Nanobody variants against a Galdieria Complex 1 LYR protein domain-containing protein

Target sequence: MSVISSPGLRTFIRKSQVRQQYREFLRLVKLAPSSFRQELRDCIRSEFQKHSLETRDDHIAFLLAEGRKRLLDLEKYLKLTR

Starting nanobody, numbered sequentially rather than by an antibody scheme: QVQLVESGGGSVQAGGSLRLSCAASGSTSSIVLYGWFRQAPGKEREGVAALLKVVNFKYYANSVKGRFTVSLDNAKNTVYLQMNSLKPEDTALYYCAASTKPRFDLLAPSAYDYWGQGTQVTVSA

None of these binders was made or assayed; all structures and binding effects are predictions.

1. The binder's Tyr59 was mutated to Val, Arg103 to Asn and Leu106 to Asp. Tyr59 had lain against target Phe36 and Glu39, Leu106 also met Phe36, and the backbone of Arg103 hydrogen-bonded to target Tyr77. Predicted binding fell sharply from the starting design, and no reliable complex emerged. Shrinking one partner of Phe36 and charging another probably disrupted a hydrophobic patch.

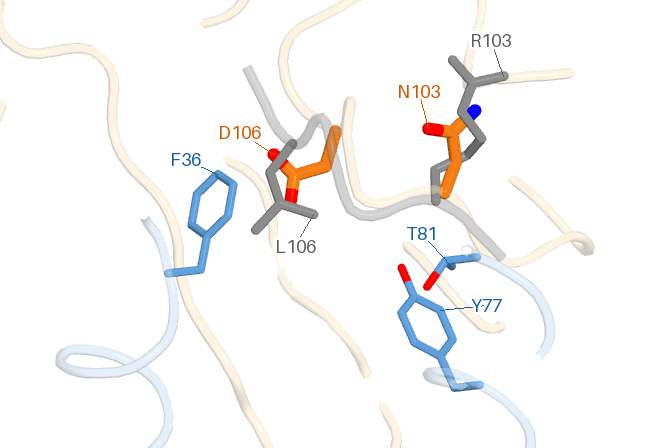
Arg103 to Asn and Leu106 to Asp by target Phe36, Tyr77 and Thr81, with old side chains gray, new ones orange and target residues blue. Each close-up shows one of several predicted models, with close polar atoms joined by dashes; the text goes by what most predictions agree on, which may be fewer bonds.

2. This variant changed Asn56 to Ile, Tyr59 to Phe and Pro102 to Ile. Asn56 had grazed target Cys43, Tyr59 met Phe36 and Glu39, and Pro102 rested against Tyr77 and Leu80. The set was predicted to be strongly deleterious. Phe59 added target Cys43 and Ile102 added Thr81, but the binder shifted and shed other contacts. Losing proline's rigidity may have unsettled CDR3.

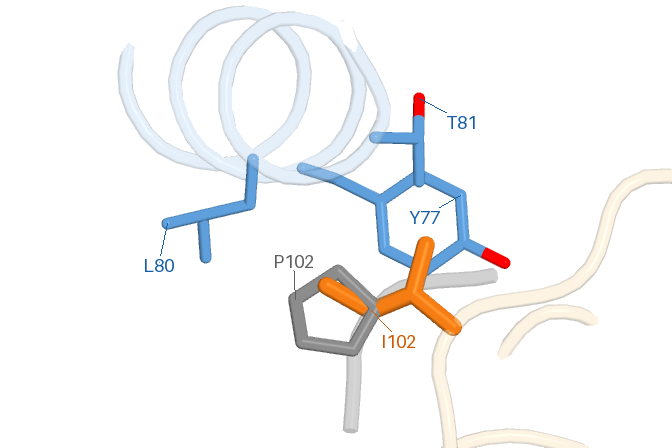
Pro102 to Ile, with target Tyr77, Leu80 and Thr81.

3. Tyr59 and Leu106, both against target Phe36, became Glu and Phe, while Pro102, against target Tyr77 and Leu80, became Leu. Computed binding went far down. The complex could not be modelled with confidence, though repulsion between the new Glu59 and target Glu39 was one plausible cause.

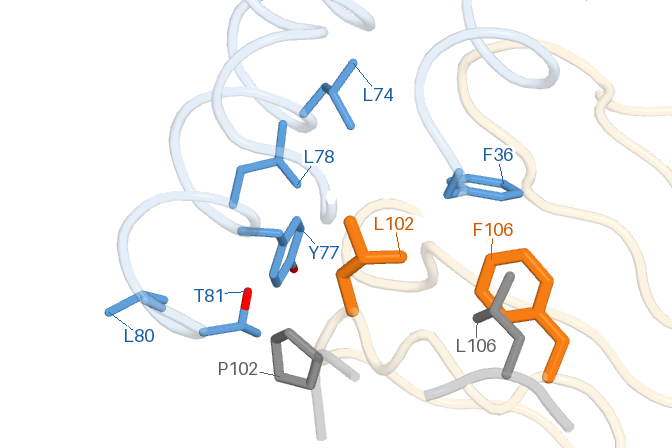
Pro102 to Leu and Leu106 to Phe, near target Phe36, Tyr77 and Leu80.

4. The mutations were Val32 to Met, Leu52 to Trp and Val54 to Gln. The first two positions had contacted target Tyr77, and Val54 met Asp73 and Leu74. The variant was predicted to bind much more weakly and had no dependable placement. All three side chains grew, which may have crowded this helix face.

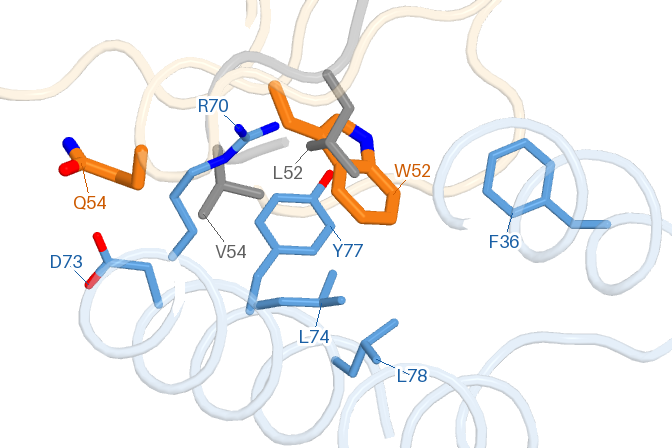
Leu52 to Trp and Val54 to Gln, near target Asp73, Leu74 and Tyr77.

5. Leu33 went to Ile, Arg103 to Thr and Phe104 to Trp. Leu33 had skimmed target Tyr77, Arg103 bonded to it through the backbone, and Phe104 sat among target Ala32, Pro33, Phe36, Tyr77 and Leu78. Predicted binding improved, and this became the running best. Thr103 kept the backbone bond. Trp104 gave up Ala32 but reached target Thr81 and hydrogen-bonded to it, which a phenyl ring cannot do. That was a likely contributor, though it was not tested alone.

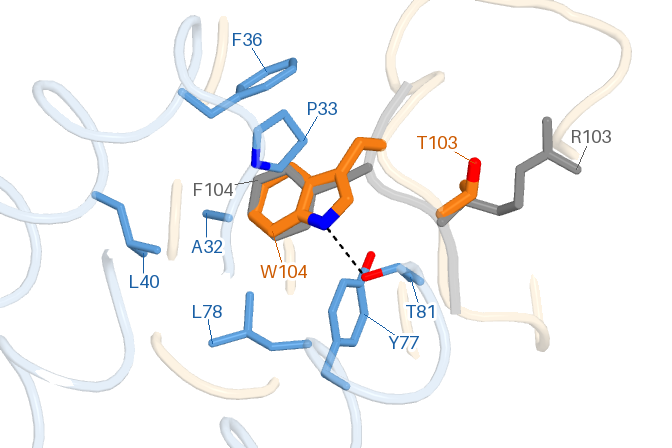
Phe104 to Trp and Arg103 to Thr, with target Pro33, Phe36, Tyr77, Leu78 and Thr81.

6. Ile31 to Val and Ser99 to Thr, at positions without lasting target contact, accompanied Leu106 to Phe, beside target Phe36. Together they were predicted to be neutral, and were not kept. Phe106 met the same target ring as leucine had, suggesting room for either.

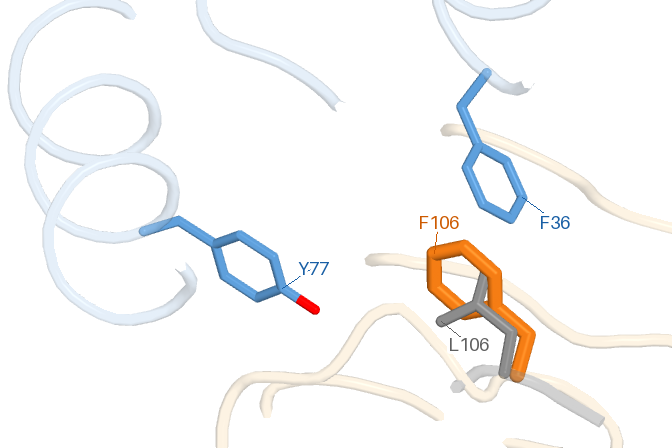
Leu106 to Phe, with target Phe36 and Tyr77.

7. Ile33, at the fringe of target Tyr77, became Glu; Val55, against Leu74, became Phe; and Leu106, against Phe36, became Ile. Predicted binding was greatly reduced. Yet Glu33 hydrogen-bonded to Tyr77, Ile106 retained Phe36, and Phe55 spread over target Phe25, Cys43, Ile44, Glu47 and Arg70, with a backbone bond to Arg70. These contacts did not explain the loss; desolvating the glutamate or fitting the ring may have been costly.

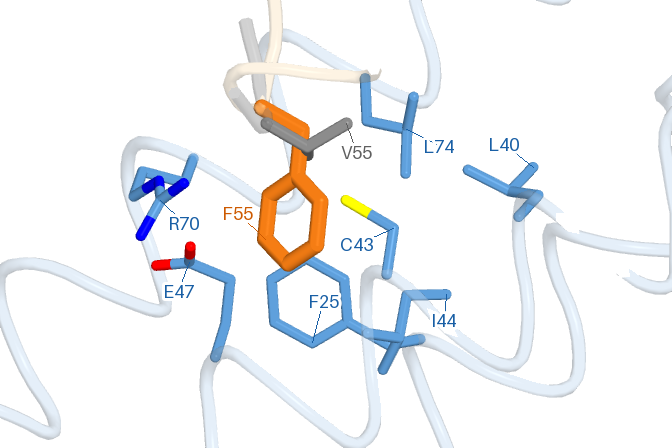
Val55 to Phe, among target Phe25, Cys43, Ile44, Glu47, Arg70 and Leu74.

8. Ile33 was changed to Lys and Pro102 to Leu. Both had bordered target Tyr77, Ile33 only lightly, and Pro102 also met Leu80. The pair was predicted to be highly deleterious. Lys33 made no persistent contact, while Leu102 kept proline's partners and added target Thr81. As in variant 2, extra reach may not have made up for a looser loop.

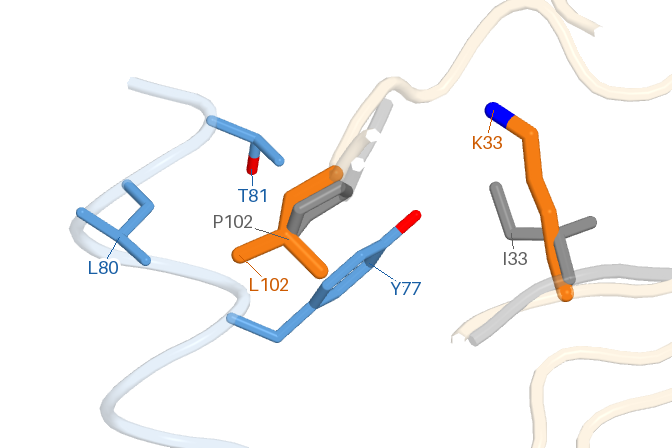
Pro102 to Leu and Ile33 to Lys, with target Tyr77, Leu80 and Thr81.

9. This variant combined Val55 to Pro, Phe57 to Tyr and Leu106 to Tyr. Val55 had touched target Leu74, Phe57 covered Phe36, Glu39, Leu40 and Cys43, and Leu106 adjoined Phe36. Computed binding dropped steeply, leaving no trustworthy pose. Proline may have distorted the CDR2 turn, but the three effects could not be separated.

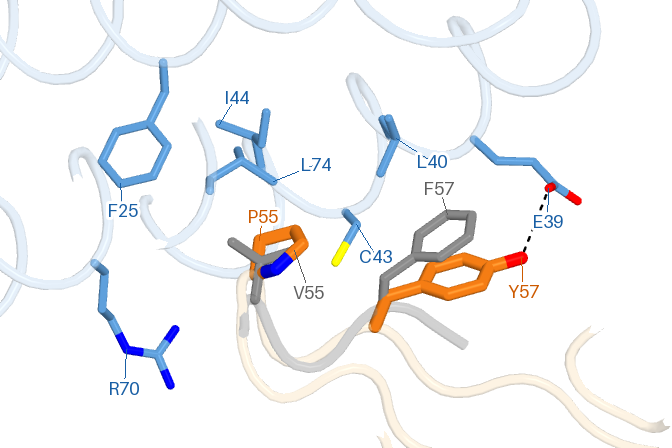
Val55 to Pro and Phe57 to Tyr, near target Glu39, Leu40, Cys43 and Leu74.

10. Leu52, which leaned on target Tyr77, went to Phe, and Thr103, whose backbone bonded to that tyrosine, went to Lys. Much weaker binding was predicted. Phe52 still met Tyr77, but Lys103 lost the bond and only brushed target Thr81, and the binder's Trp104 lost Tyr77 too. Since the similarly long arginine had supported the bond, crowding by Phe52 seemed a plausible cause.

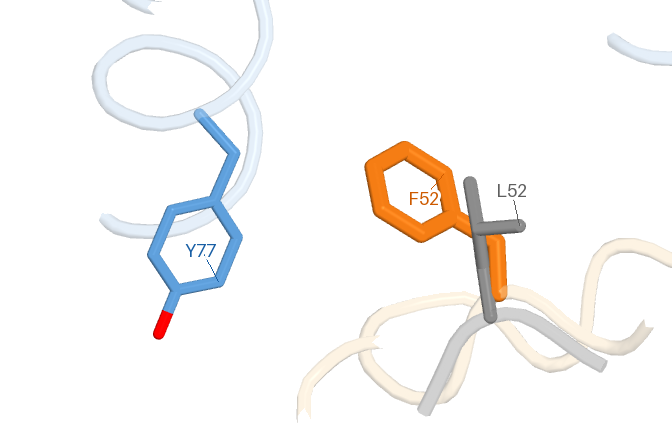
Leu52 to Phe, with target Tyr77.

11. Val32 became Ala, Asn56 became Val and Leu106 became Met. Val32 had been marginal to target Tyr77, Asn56 to Cys43 and Glu47, and Leu106 lay against Phe36. Predicted binding was reduced. Ala32 and Met106 kept similar contacts, and Val56 grazed target Cys43 and Arg70. These small differences gave no clear explanation.

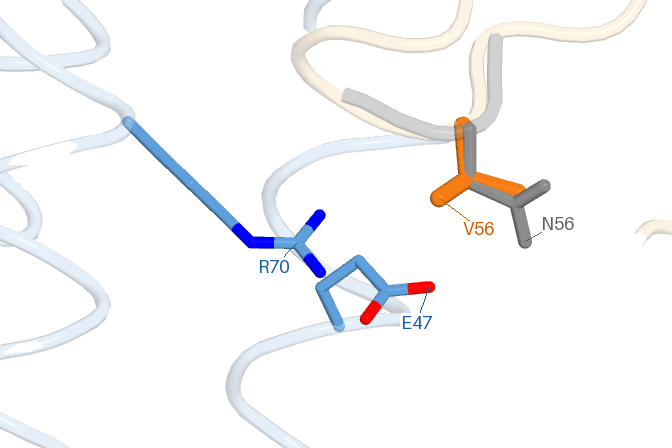
Asn56 to Val, with target Glu47 and Arg70.

12. Phe57 and Tyr59 were both mutated to Val. Each had contacted target Phe36 and Glu39, and Phe57 also Leu40 and Cys43. Computed binding went down. Val57 held only Leu40 and Cys43, Val59 scarcely reached Phe36, and the salt bridge from binder Lys65 to Glu39 disappeared. Valines were probably too short to cover this helix.

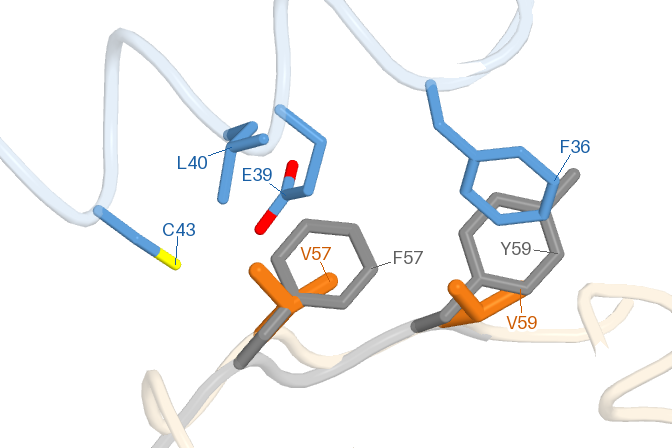
Phe57 to Val and Tyr59 to Val, with target Phe36, Glu39, Leu40 and Cys43.

13. Val32, just within reach of target Tyr77, went to Leu, and Leu106, against Phe36, went to Phe. The variant was predicted to bind more tightly and became the running best. Leu32 settled against Tyr77 and Phe106 kept Phe36. Binder Val54 gained contact and a backbone bond with target Arg70, while the Lys65 salt bridge was lost. Phe106 had been part of neutral variant 6, so leucine's longer reach was the likelier source of the gain.

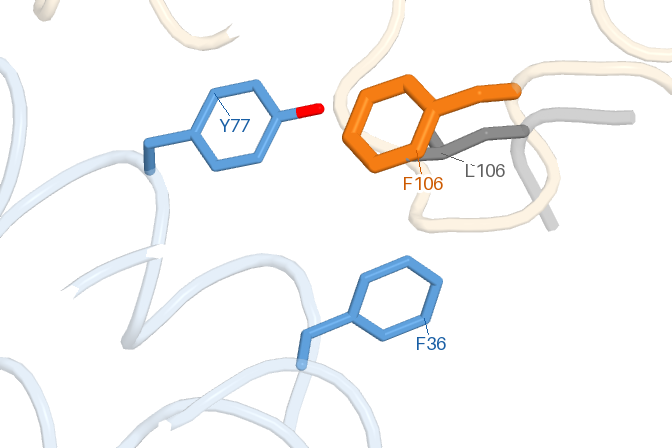
Leu106 to Phe, beside target Phe36 and Tyr77.

14. Phe57, spanning target Phe36, Glu39, Leu40 and Cys43, was changed to Tyr, along with Ser99 to Thr and Ala111 to Leu, neither in steady contact. The combination was predicted to be beneficial and was carried forward as the running best. Tyr57 preserved the ring's contacts and hydrogen-bonded to Glu39. Binder Trp104 gained target Leu40, and Tyr59 left Glu39. Thr99 and Leu111 still made no steady contact, so the hydroxyl offered the most direct explanation, although it had not rescued variant 9.

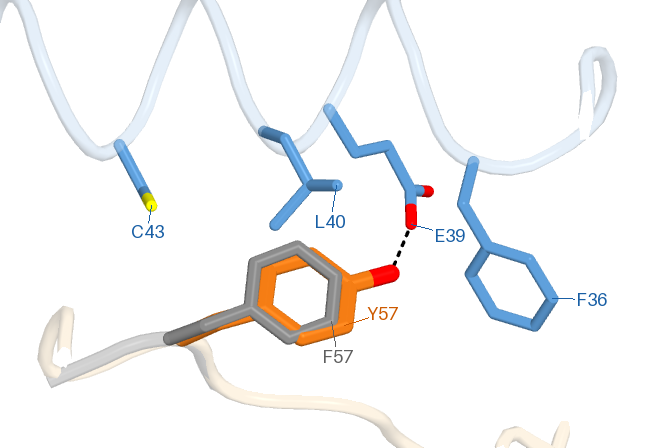
Phe57 to Tyr, with target Phe36, Glu39, Leu40 and Cys43.

15. Leu52 went to Asn, Tyr59 to Val and Thr103 to Phe. Leu52 and the Thr103 backbone had engaged target Tyr77, and Tyr59 met Phe36. Predicted binding suffered a large loss, with no credible complex. Stripping nonpolar cover from both target rings may have been responsible.

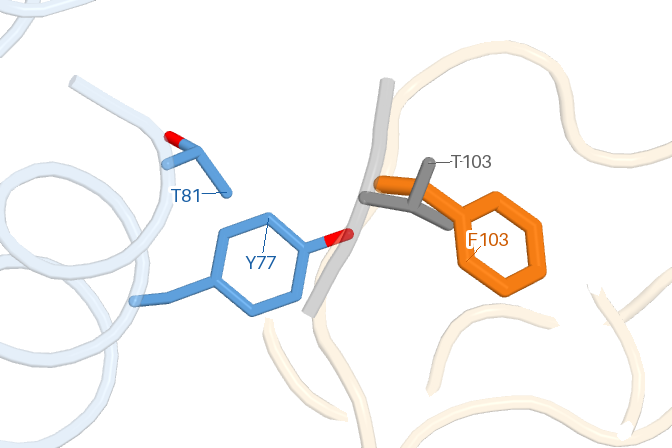
Thr103 to Phe, with target Tyr77 and Thr81.

16. Leu32, against target Tyr77, became Tyr, and Tyr57, which covered Phe36, Glu39, Leu40 and Cys43 and bonded to Glu39, became Ser. Computed binding went down markedly. Tyr32 still met Tyr77, but Ser57 retained only Cys43. Binder Val54, Val55 and Asn56 also lost interactions with target Arg70, Phe25 and Glu47, respectively, suggesting that the ring at 57 had helped seat CDR2.

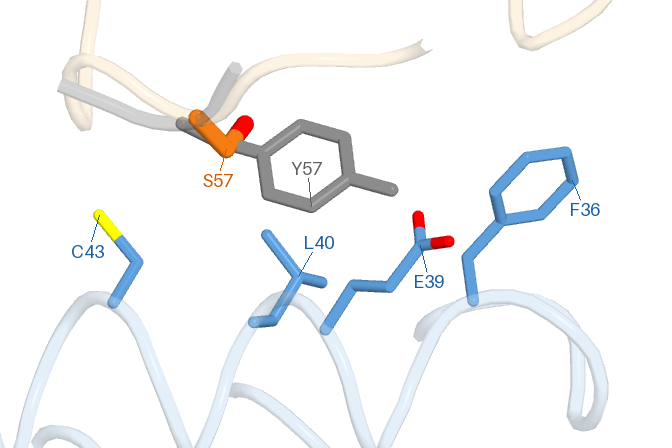
Tyr57 to Ser, with target Phe36, Glu39, Leu40 and Cys43.

17. The mutations were Ile33 to Tyr, Asn56 to Gly and Tyr57 to Phe. Ile33 had skirted target Tyr77, Asn56 hydrogen-bonded to Glu47, and Tyr57 to Glu39. They were predicted to be strongly deleterious. Tyr33 remained peripheral and Phe57 kept the ring's contacts, but both glutamate bonds vanished, which probably accounted for part of the loss.

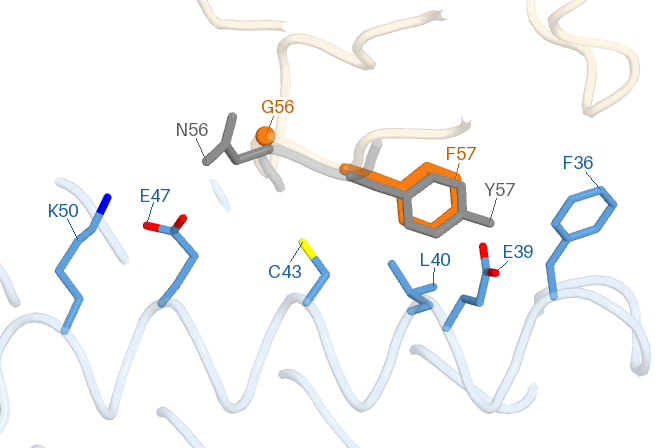
Tyr57 to Phe and Asn56 to Gly, near target Phe36, Glu39, Cys43 and Glu47.

18. Tyr57, bonded to target Glu39, went to Phe, and Thr103, bonded through its backbone to target Tyr77, went to Asn. The variant was predicted to bind more weakly. Asn103 preserved its bond, whereas Phe57 could not, and binder Trp104 lost target Leu40. This again pointed to the tyrosine hydroxyl without isolating it.

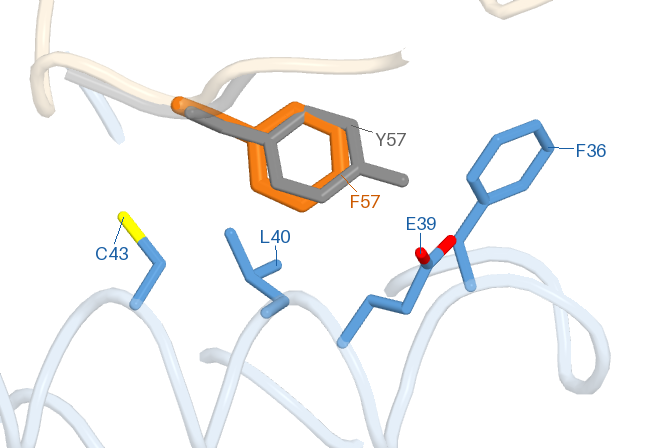
Tyr57 to Phe, beside target Phe36, Glu39, Leu40 and Cys43.

The best design overall was variant 14, which accumulated the mutations of variants 5, 13 and 14. It had a confidently modelled interface and was predicted to bind far more tightly than the start.

Final sequence: QVQLVESGGGSVQAGGSLRLSCAASGSTSSILIYGWFRQAPGKEREGVAALLKVVNYKYYANSVKGRFTVSLDNAKNTVYLQMNSLKPEDTALYYCAATTKPTWDFLAPSLYDYWGQGTQVTVSA

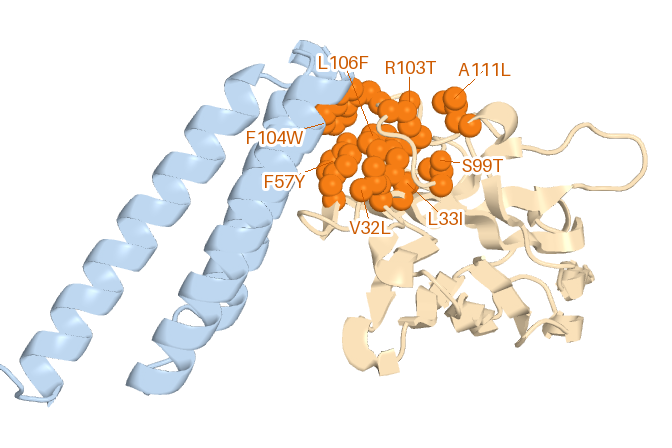
The whole final complex, with the target pale blue, the binder pale orange and side chains that differ from the start as orange spheres.

The predictions favored covering the target's Phe36 and Tyr77 with nonpolar side chains and adding hydrogen bonds at the margins. In CDR3, binder Trp104 spanned both rings and bonded to target Thr81, Pro102 met Tyr77 and Leu80, and position 103 supplied a backbone bond to Tyr77. Leu or Phe at 106 suited Phe36, and leucines at 32 and 52 suited Tyr77. In CDR2, the predictions favored compact valines at 54 and 55 by target Leu74, Asn56 bonding to Glu47, Tyr57 lying along the helix and bonding to Glu39, and Tyr59 beside Phe36.

They disfavored small side chains at binder positions 57 and 59, extra bulk at 52, 54 or 55, charge at 33, 59 or 106, and replacing Pro102, though all this evidence came from combined mutations. Added contacts alone did not ensure better predicted binding.